Antibody Fv variants against a Dinophyceae 4a-hydroxytetrahydrobiopterin dehydratase

The Fv covered a surface of Dinophyceae 4a-hydroxytetrahydrobiopterin dehydratase formed by the N-terminal loop and several helical stretches, where charged side chains lay among hydrophobic ones. None of these antibodies was made or assayed, and all structures and outcomes are predictions.

Target: MASSALRRLSGVEVSKAMGKLSPQWRLSSDSSECIHRTFQFRDFIGAFGFMSRVALVAEKADHHPNWSNVYSTVEVKLWTHDAGGLTDKDFSLASAMDKAAADTGLADGTS

Starting Fv: VH: QVQLVQSGAEVKKPGASVKVSCKASGYTFTDYALNWMRQAPGQGLEWMGWISVWLDIATYADKFQGRVTFTLDTSISTAYMELSRLRSDDTAVYYCARARNPIFTAPALDIWGQGTLVTVSS VL: DVVMTQSPLSLPVTLGQPASISCRSSQSLVNSKGISALHWYLQKPGQSPQLLIYEASNRASGVPDRFSGSGSGTDFTLKISRVEAEDVGVYYCMQTFDVPSTFGQGTKLEIK

Predicted complex (target, then binder):
């Protein structure tokens, strides 16, 4: 479903938006149309708490991550399928994830 | 108090450019998006586009693509709209307005500037 | 572009009486969560627009409860249960579902 924020960002705009996120976010070399980050937590409760907080944000935004969890690790991949690449929504959700991870307590204190 | 204060009225000749400012106060400027609208005399409202203040990335209505530029100076909490190659039918009141919830729902515009009359006459 | 059509375009009303304004979109404005990206604004004489209703039915902060919005999809209604003198102005519906965002033509409410 379309929204006013559903404009695909150019490569220059993506580079600019990446600079607003944690330096641990990466643009995928296999697809220039997604960003990804691995989050490491102290334990499973930290990882699940992070995912629970993000799930509420994602549902409100109607924009959901492609992610997986194994014990204290959460792998995340973001893109906007209907735009064929990255949009403001991907970066806004990534920013919310960076904040949620900082609030939950990452294993090494990164945010 | 939350407000958007715009620059004063301007008179321009066809072919010129105009730059309208929109200064925010009473809230964290980078937490919201700004939309630009215009209203020709006696006419309805027309959306021109919006800028994500946090990302500094603008989206323009196709009608204005190539003629309008949205810019920001976050050090003074101010947004700008510049419209080039003015024509007489660009005569309008120009408004900036803040998006209520910029990233998670279809945004409503909860705070509007007072408007800036731009008159284009030969 | 999504076309927003308001009716009536002119609405003379007796003080204290109800008023109803219709807004129709050329396509559905409902997102996957059932939320309609349709908003209502009032522009009082000599003033900039002010938000009345967002997402079809939610009153903005400070808006009197005599204002209510309803509808979903393509057909929307703004109602004023008892019109007061301060309600005079032009009412606009706006869709933010698709780019470009678009407004209805406006409905001028006057006291007769």
């Amino acid at each position: 479903m379309a929204s006013s924020a559903l404009r695909r960002l150019s490569g220059v705009e993506v580079s600019k938006a990446m600079g607003k996120l944690s330096p641990q976010w990466r643009l995928s070399s296999d697809s220039s149309e997604c960003i990804h980050r691995t989050f490491q937590f102290r334990d499973f409760i930290g990882a699940f708490g992070f995912m629970s907080r993000v799930a509420l944000v994602a549902e409100k935004a109607d924009h959901h991550p492609n992610w997986s969890n194994v014990y204290s690790t959460v792998e995340v991949k973001l893109w906007t399928h209907d735009a064929g690449g990255l949009t403001d929504k991907d970066f806004s959700l990534a920013s919310a994830m960076d904040k949620a991870a900082a609030d939950t307590g990452l294993a090494d204190g990164t945010s | 108090q939350v407000q958007l204060v715009q620059s004063g009225a301007e008179v321009k000749k066809p072919g010129a450019s105009v730059k309208v400012s929109c200064k925010a106060s009473g809230y964290t400027f980078t937490d919201y998006a700004l939309n630009w609208m215009r209203q020709a005399p006696g006419q309805g409202l027309e959306w021109m586009g919006w800028i994500s203040v946090w990302l500094d990335i603008a989206t323009y209505a196709d009608k204005f693509q190539g003629r309008v530029t949205f810019t920001l100076d976050t050090s003074i909490s101010t947004a700008y709209m510049e419209l080039s190659r003015l024509r007489s039918d660009d005569t309008a009141v120009y408004y900036c307005a803040r998006a209520r919830n910029p990233i998670f729902t279809a945004p409503a515009l909860d705070i509007w500037g007072q408007g800036t009359l731009v008159t284009v006459s030969s | 572009d999504v076309v927003m059509t308001q009716s009536p375009l002119s609405l003379p009303v007796t003080l204290g009486q109800p008023a109803s304004i219709s807004c129709r979109s050329s396509q559905s404005l409902v997102n996957s969560k059932g939320i309609s990206a349709l908003h209502w604004y009032l522009q009082k004489p000599g003033q900039s627009p002010q938000l009345l209703i967002y997402e079809a039915s939610n009153r903005a902060s400070g808006v009197p409860d005599r204002f209510s919005g309803s509808g979903s999809g393509t057909d929307f209604t703004l109602k004023i249960s008892r019109v007061e003198a301060e309600d005079v102005g032009v009412y606009y519906c706006m869709q933010t579902f698709d780019v470009p965002s678009t407004f209805g033509q406006g409905t001028k409410l006057e006291i007769k």

Numbering is sequential along each chain. Antibody residues are marked VH or VL, and unmarked residues belong to the target. At the start, VH CDR-H2 supplied most of the interface, VH Phe104 lay against Val57 and Ala61, and VL CDR-L1 met Glu59 and Asp62. Each mutant was compared with the template, meaning the best design up to that point, and its edits were kept only if it ranked higher.

VH W54S+L55Q ranked lower than the starting Fv. In CDR-H2, VH Trp54 had made a backbone hydrogen bond to Lys20 and rested against Lys20, Phe91 and Ser95, while VH Leu55 touched Ala17 and Asp88. The mutant could not be placed reliably. Loss of hydrophobic surface was a likely cause, but the two edits were not separated.

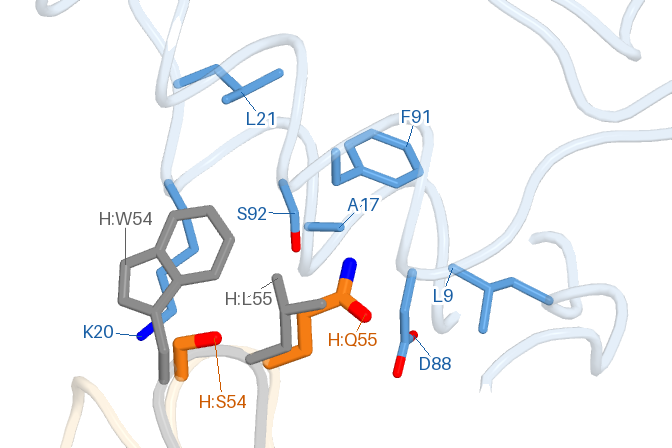
VH W54S+L55Q overlaid on the template pose near Ala17, Lys20, Asp88 and Phe91, with old side chains gray, new ones orange and target residues blue. Only one of the repeated predictions is pictured each time, with dashes for its possible hydrogen bonds; the description keeps to bonds found in a majority of the models.

VH L55P was inferior by the score. No dependable pose remained to show what became of the contacts with Ala17 and Asp88. Proline has less reach than leucine and restricts the backbone, so it may have distorted a loop whose neighbouring residues made backbone hydrogen bonds to the target.

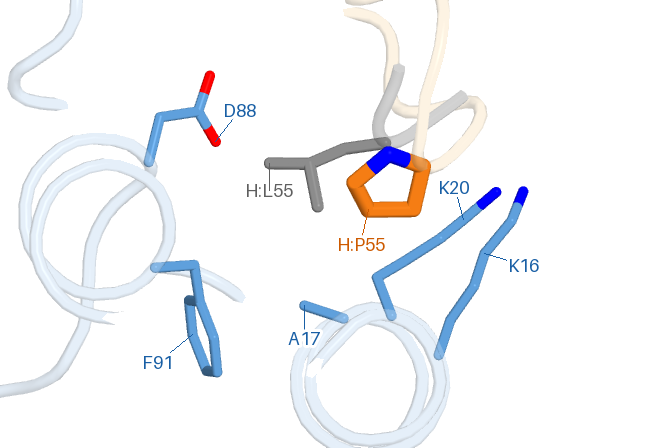
VH L55P overlaid on the template pose near Lys16, Ala17, Lys20 and Asp88.

VH I103D, in CDR-H3, ranked lower. The isoleucine had only grazed Ser92, and the mutant's placement was uncertain. So faint a contact explained little, although removing water from a carboxylate at the interface could have been costly.

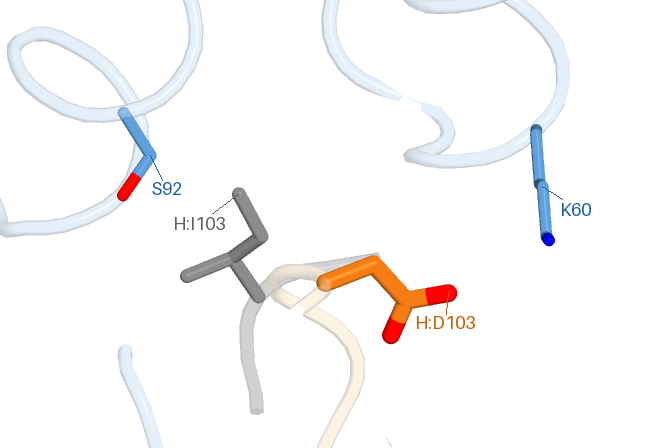
VH I103D overlaid on the template pose beside Lys60 and Ser92.

VL A37Y, in CDR-L1, was superior by the score and became the template. Neither alanine nor tyrosine touched the target consistently at this stage, so direct contacts did not account for the gain. The larger ring may have supported nearby loops.

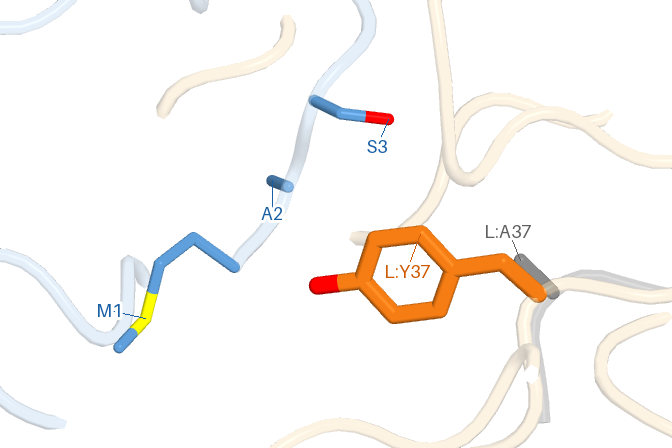
VL A37Y with Met1, Ala2 and Ser3.

VH I57T ranked far lower. This CDR-H2 isoleucine had lain against Leu9 and Glu13, and with threonine no trustworthy pose emerged. Both side chains are beta-branched, which suggested that the site depended on the greater length and nonpolar character of isoleucine.

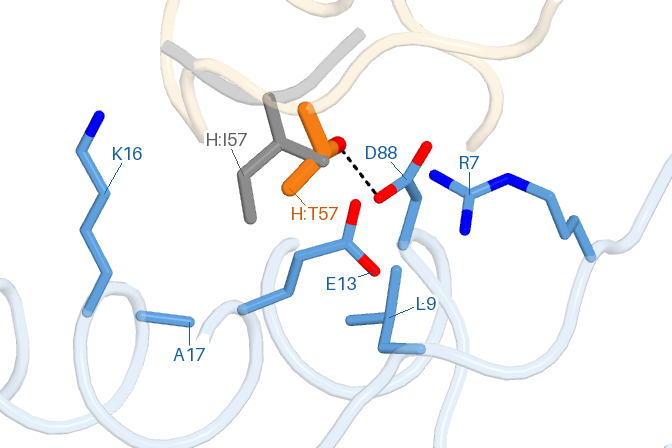
VH I57T with Arg7, Leu9, Glu13 and Lys16.

VH I103V was inferior to the template by the score. Isoleucine had brushed Lys60 and Ser92, whereas the shorter valine settled against Ala61. The contacts thus gave no clear reason for the decline.

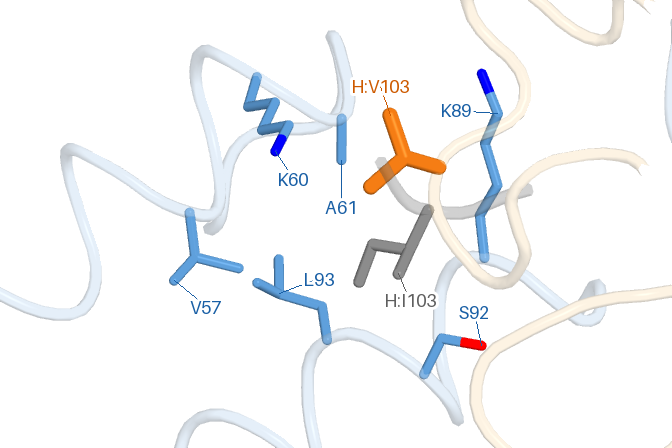
VH I103V with Lys60, Ala61 and Ser92.

VH I103F also ranked lower. The light contacts with Lys60 and Ser92 gave way to an uncertain pose. Since charged, smaller and larger replacements had all fallen short, this position appeared to prefer the particular shape of isoleucine.

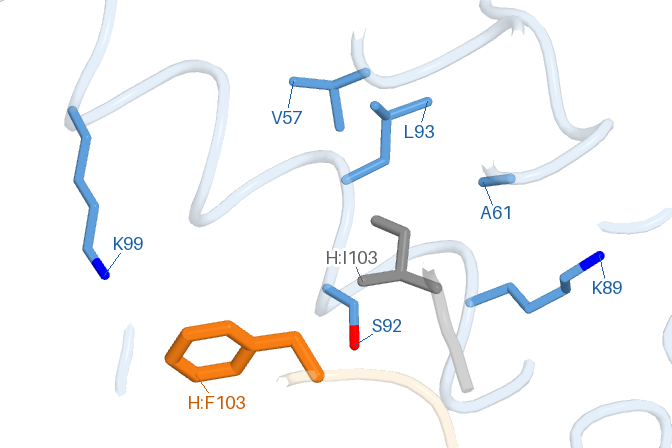
VH I103F overlaid on the template pose near Val57, Ala61, Lys89 and Ser92.

VL D98R+S101L, in CDR-L3, ranked higher, and both edits were carried forward. The aspartate had skimmed Ser3, and the arginine instead skimmed Ala2 and Ala5. The leucine just reached Ala5, where serine had made no lasting contact. Nearby, VL Phe97 gained packing against Ser3 and a backbone-to-backbone hydrogen bond with Ala5. The pair may have seated CDR-L3 better along the target's N-terminal loop, though neither edit could be credited alone.

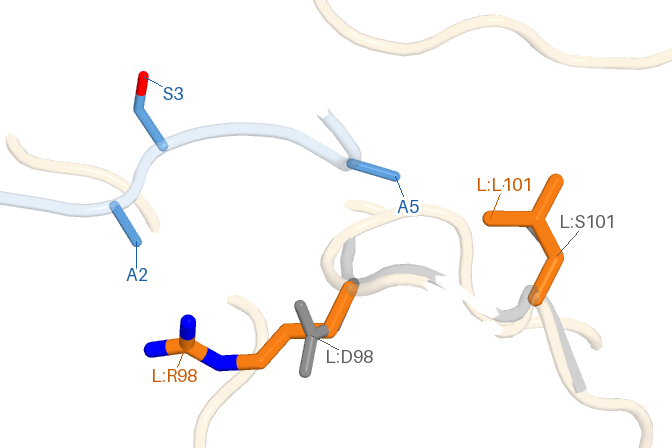
VL D98R+S101L with Ala2, Ser3 and Ala5.

By the score, VL L101F was inferior. Phenylalanine met Ala5 more fully than leucine had, but VH Trp50 lost its packing against that residue, and VL Lys33 lost its packing against Glu59. The ring may have crowded a spot shared by the two chains.

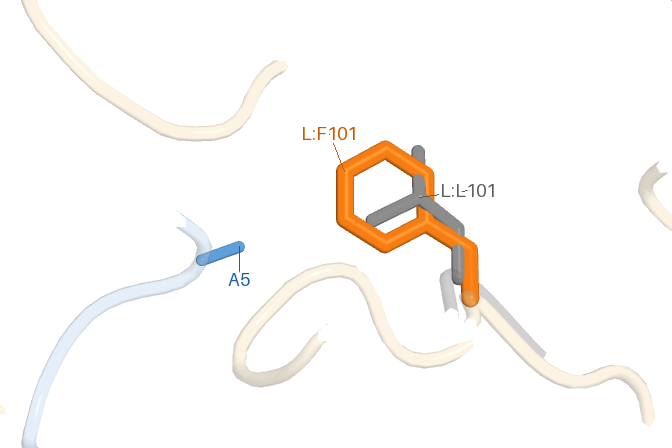
VL L101F beside Ala5.

VH T59D, in CDR-H2, ranked far lower. Threonine had hydrogen-bonded to Arg7 and packed against it; aspartate kept the packing and formed a salt bridge. VH Ile103 gained contact with Val57, but packing was lost between VH Trp54 and Ser92 and between VL Lys33 and Asp62, as was the backbone bond from VL Phe97 to Ala5. These wider losses may have outweighed the new charge pair.

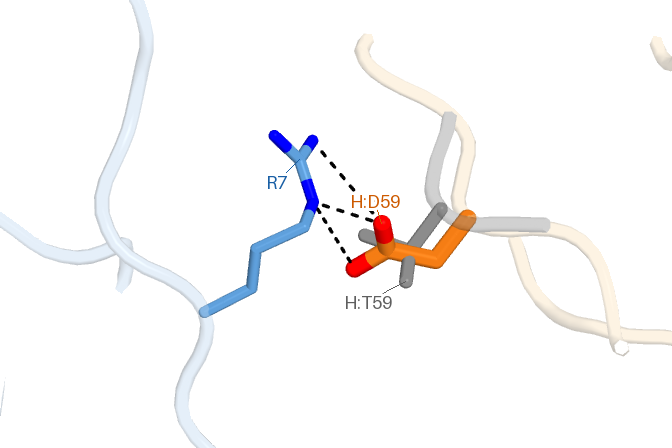
VH T59D beside Arg7.

VH W54P + VL K33I was far inferior by the score. The tryptophan had bonded through its backbone to Lys20 and covered Lys20, Leu21, Phe91, Ser92 and Ser95, whereas proline scarcely reached Lys20. In VL, isoleucine stayed against Asp62 but lacked the lysine's salt bridge to Glu59. The pose shifted: VL Val99 gained contact with Ser4, while Ala5 lost its packing with VH Trp50 and its backbone bond with VL Phe97. Either edit, or both, could have driven the decline.

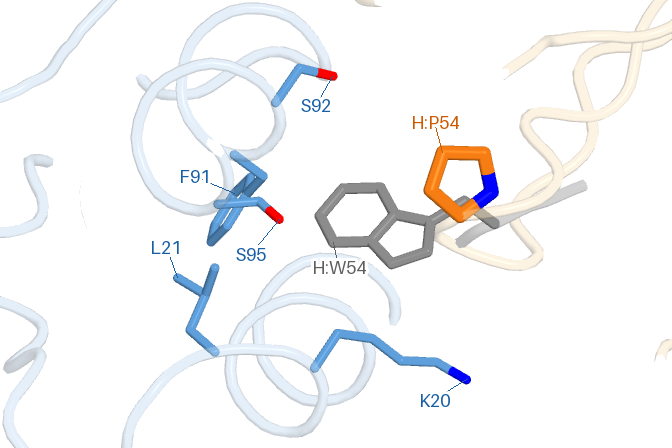
VH W54P with Lys20, Leu21, Phe91, Ser92 and Ser95.

VH S52R ranked far lower. This CDR-H2 serine had made only marginal contact with Asp88, and the mutant could not be positioned with confidence. Although arginine could in principle pair with Asp88, there was probably too little room for it.

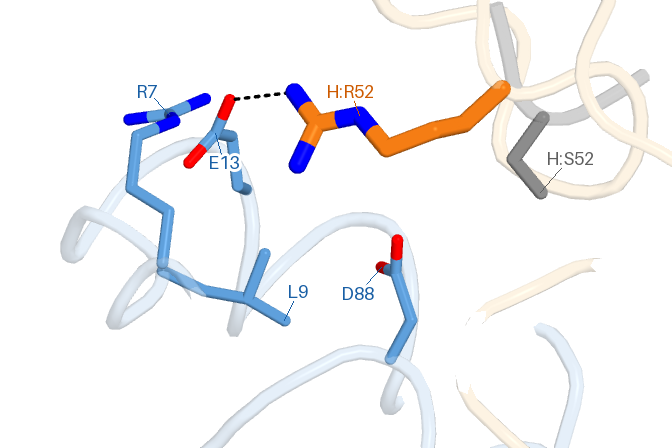
VH S52R with Arg7, Leu9, Glu13 and Asp88.

VL V99L, in CDR-L3, was superior by the score and entered the template. Valine had rested against Ala5; leucine kept that contact and also reached Arg7. Its extra carbon plausibly extended the packing along the N-terminal loop.

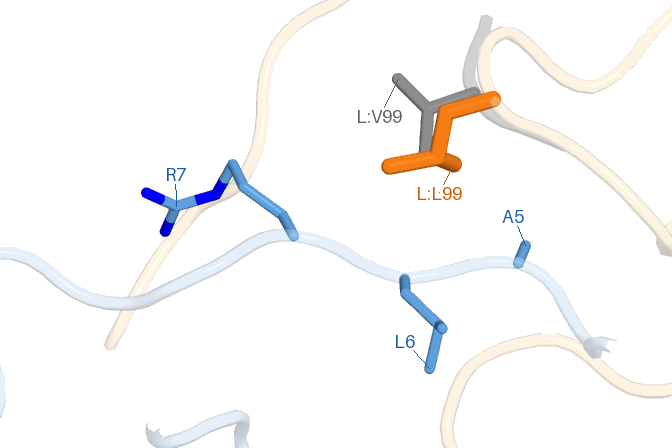
VL V99L with Ala5, Leu6 and Arg7.

VH D31P + VL Y37F ranked about level with the template and was not kept. The VH position, in CDR-H1, had no persistent target contact with either residue. VL Tyr37 by now lay against Ser4, as did its replacement, and VH Phe104 gained contact with Ser92. The tyrosine hydroxyl seemed dispensable, unless the two edits offset each other.

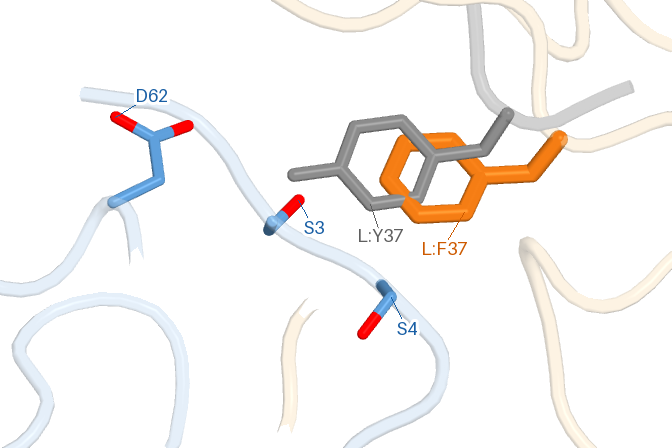
VL Y37F with Ser3, Ser4 and Asp62.

VL F97M was roughly equivalent by the score, so the template stood. Methionine preserved this CDR-L3 position's contacts with Ala2 and Ser3 and its backbone bond with Ala5, although it no longer packed against Ser4, nor VH Trp54 against Ser92. A main-chain bond needs no aromatic ring, which may explain the tolerance.

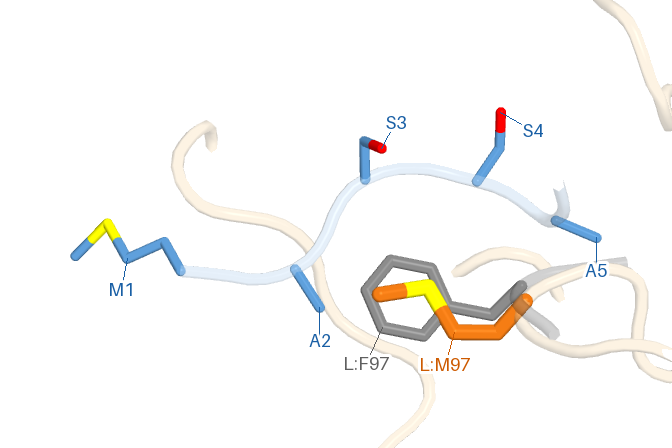
VL F97M with Ala2, Ser3, Ser4 and Ala5.

VL K33A ranked lower. The CDR-L1 lysine had formed salt bridges with Glu59 and Asp62 and lain against the latter, whereas alanine only grazed Glu59. This single edit suggested that the acidic patch favored a long, positively charged partner.

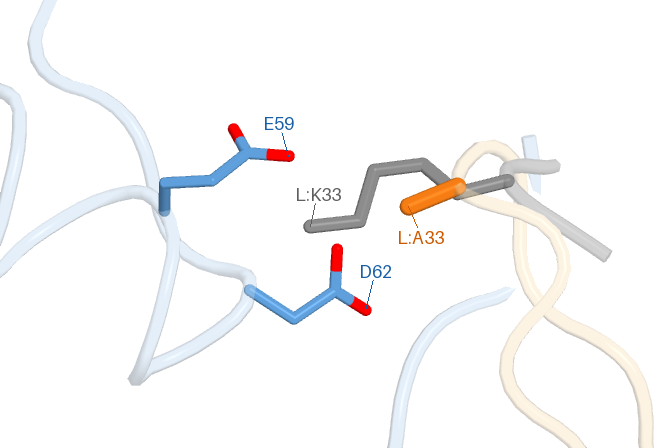
VL K33A with Glu59 and Asp62.

The best design overall carried VL A37Y+D98R+V99L+S101L with VH unchanged. It ranked far higher than the starting Fv, and its interface was predicted with moderate confidence.

Final Fv: VH: QVQLVQSGAEVKKPGASVKVSCKASGYTFTDYALNWMRQAPGQGLEWMGWISVWLDIATYADKFQGRVTFTLDTSISTAYMELSRLRSDDTAVYYCARARNPIFTAPALDIWGQGTLVTVSS VL: DVVMTQSPLSLPVTLGQPASISCRSSQSLVNSKGISYLHWYLQKPGQSPQLLIYEASNRASGVPDRFSGSGSGTDFTLKISRVEAEDVGVYYCMQTFRLPLTFGQGTKLEIK

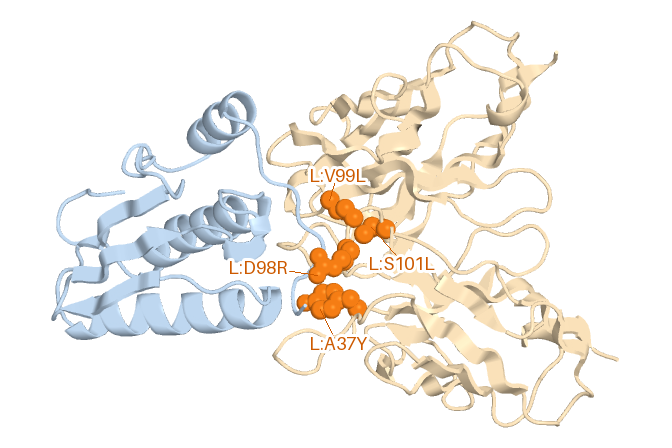
The final complex, with the target pale blue, the Fv pale orange and side chains that differ from the start as orange spheres.

Taken together, the predictions favored an intact CDR-H2 as the core of the interface. This meant a large aromatic at VH 54 over Lys20 and Phe91 (a position varied only in double mutants), aliphatic side chains at VH 55 and VH 57 against Ala17 and Leu9 respectively, a small residue at VH 52 and threonine at VH 59 beside Arg7. VH Trp50 against Ala5 and the salt bridge from VH Asp56 to Lys16 also belonged to this core, though neither residue was varied. Elsewhere, the predictions favored isoleucine at VH 103 and lysine at VL 33 facing Glu59 and Asp62. Along the target's N-terminal loop, they favored an aromatic at VL 37, leucine at VL 99, the pairing of VL Arg98 with VL Leu101, and a backbone bond to Ala5 from either phenylalanine or methionine at VL 97.

They disfavored proline or polar residues in place of the hydrophobic side chains at VH 54, 55 and 57, added bulk at VH 52, phenylalanine at VL 101, every replacement tried at VH 103 and removal of the VL 33 lysine. Placing an opposite charge near a charged target residue, as at VH 52 and VH 59, did not suffice to improve predicted binding.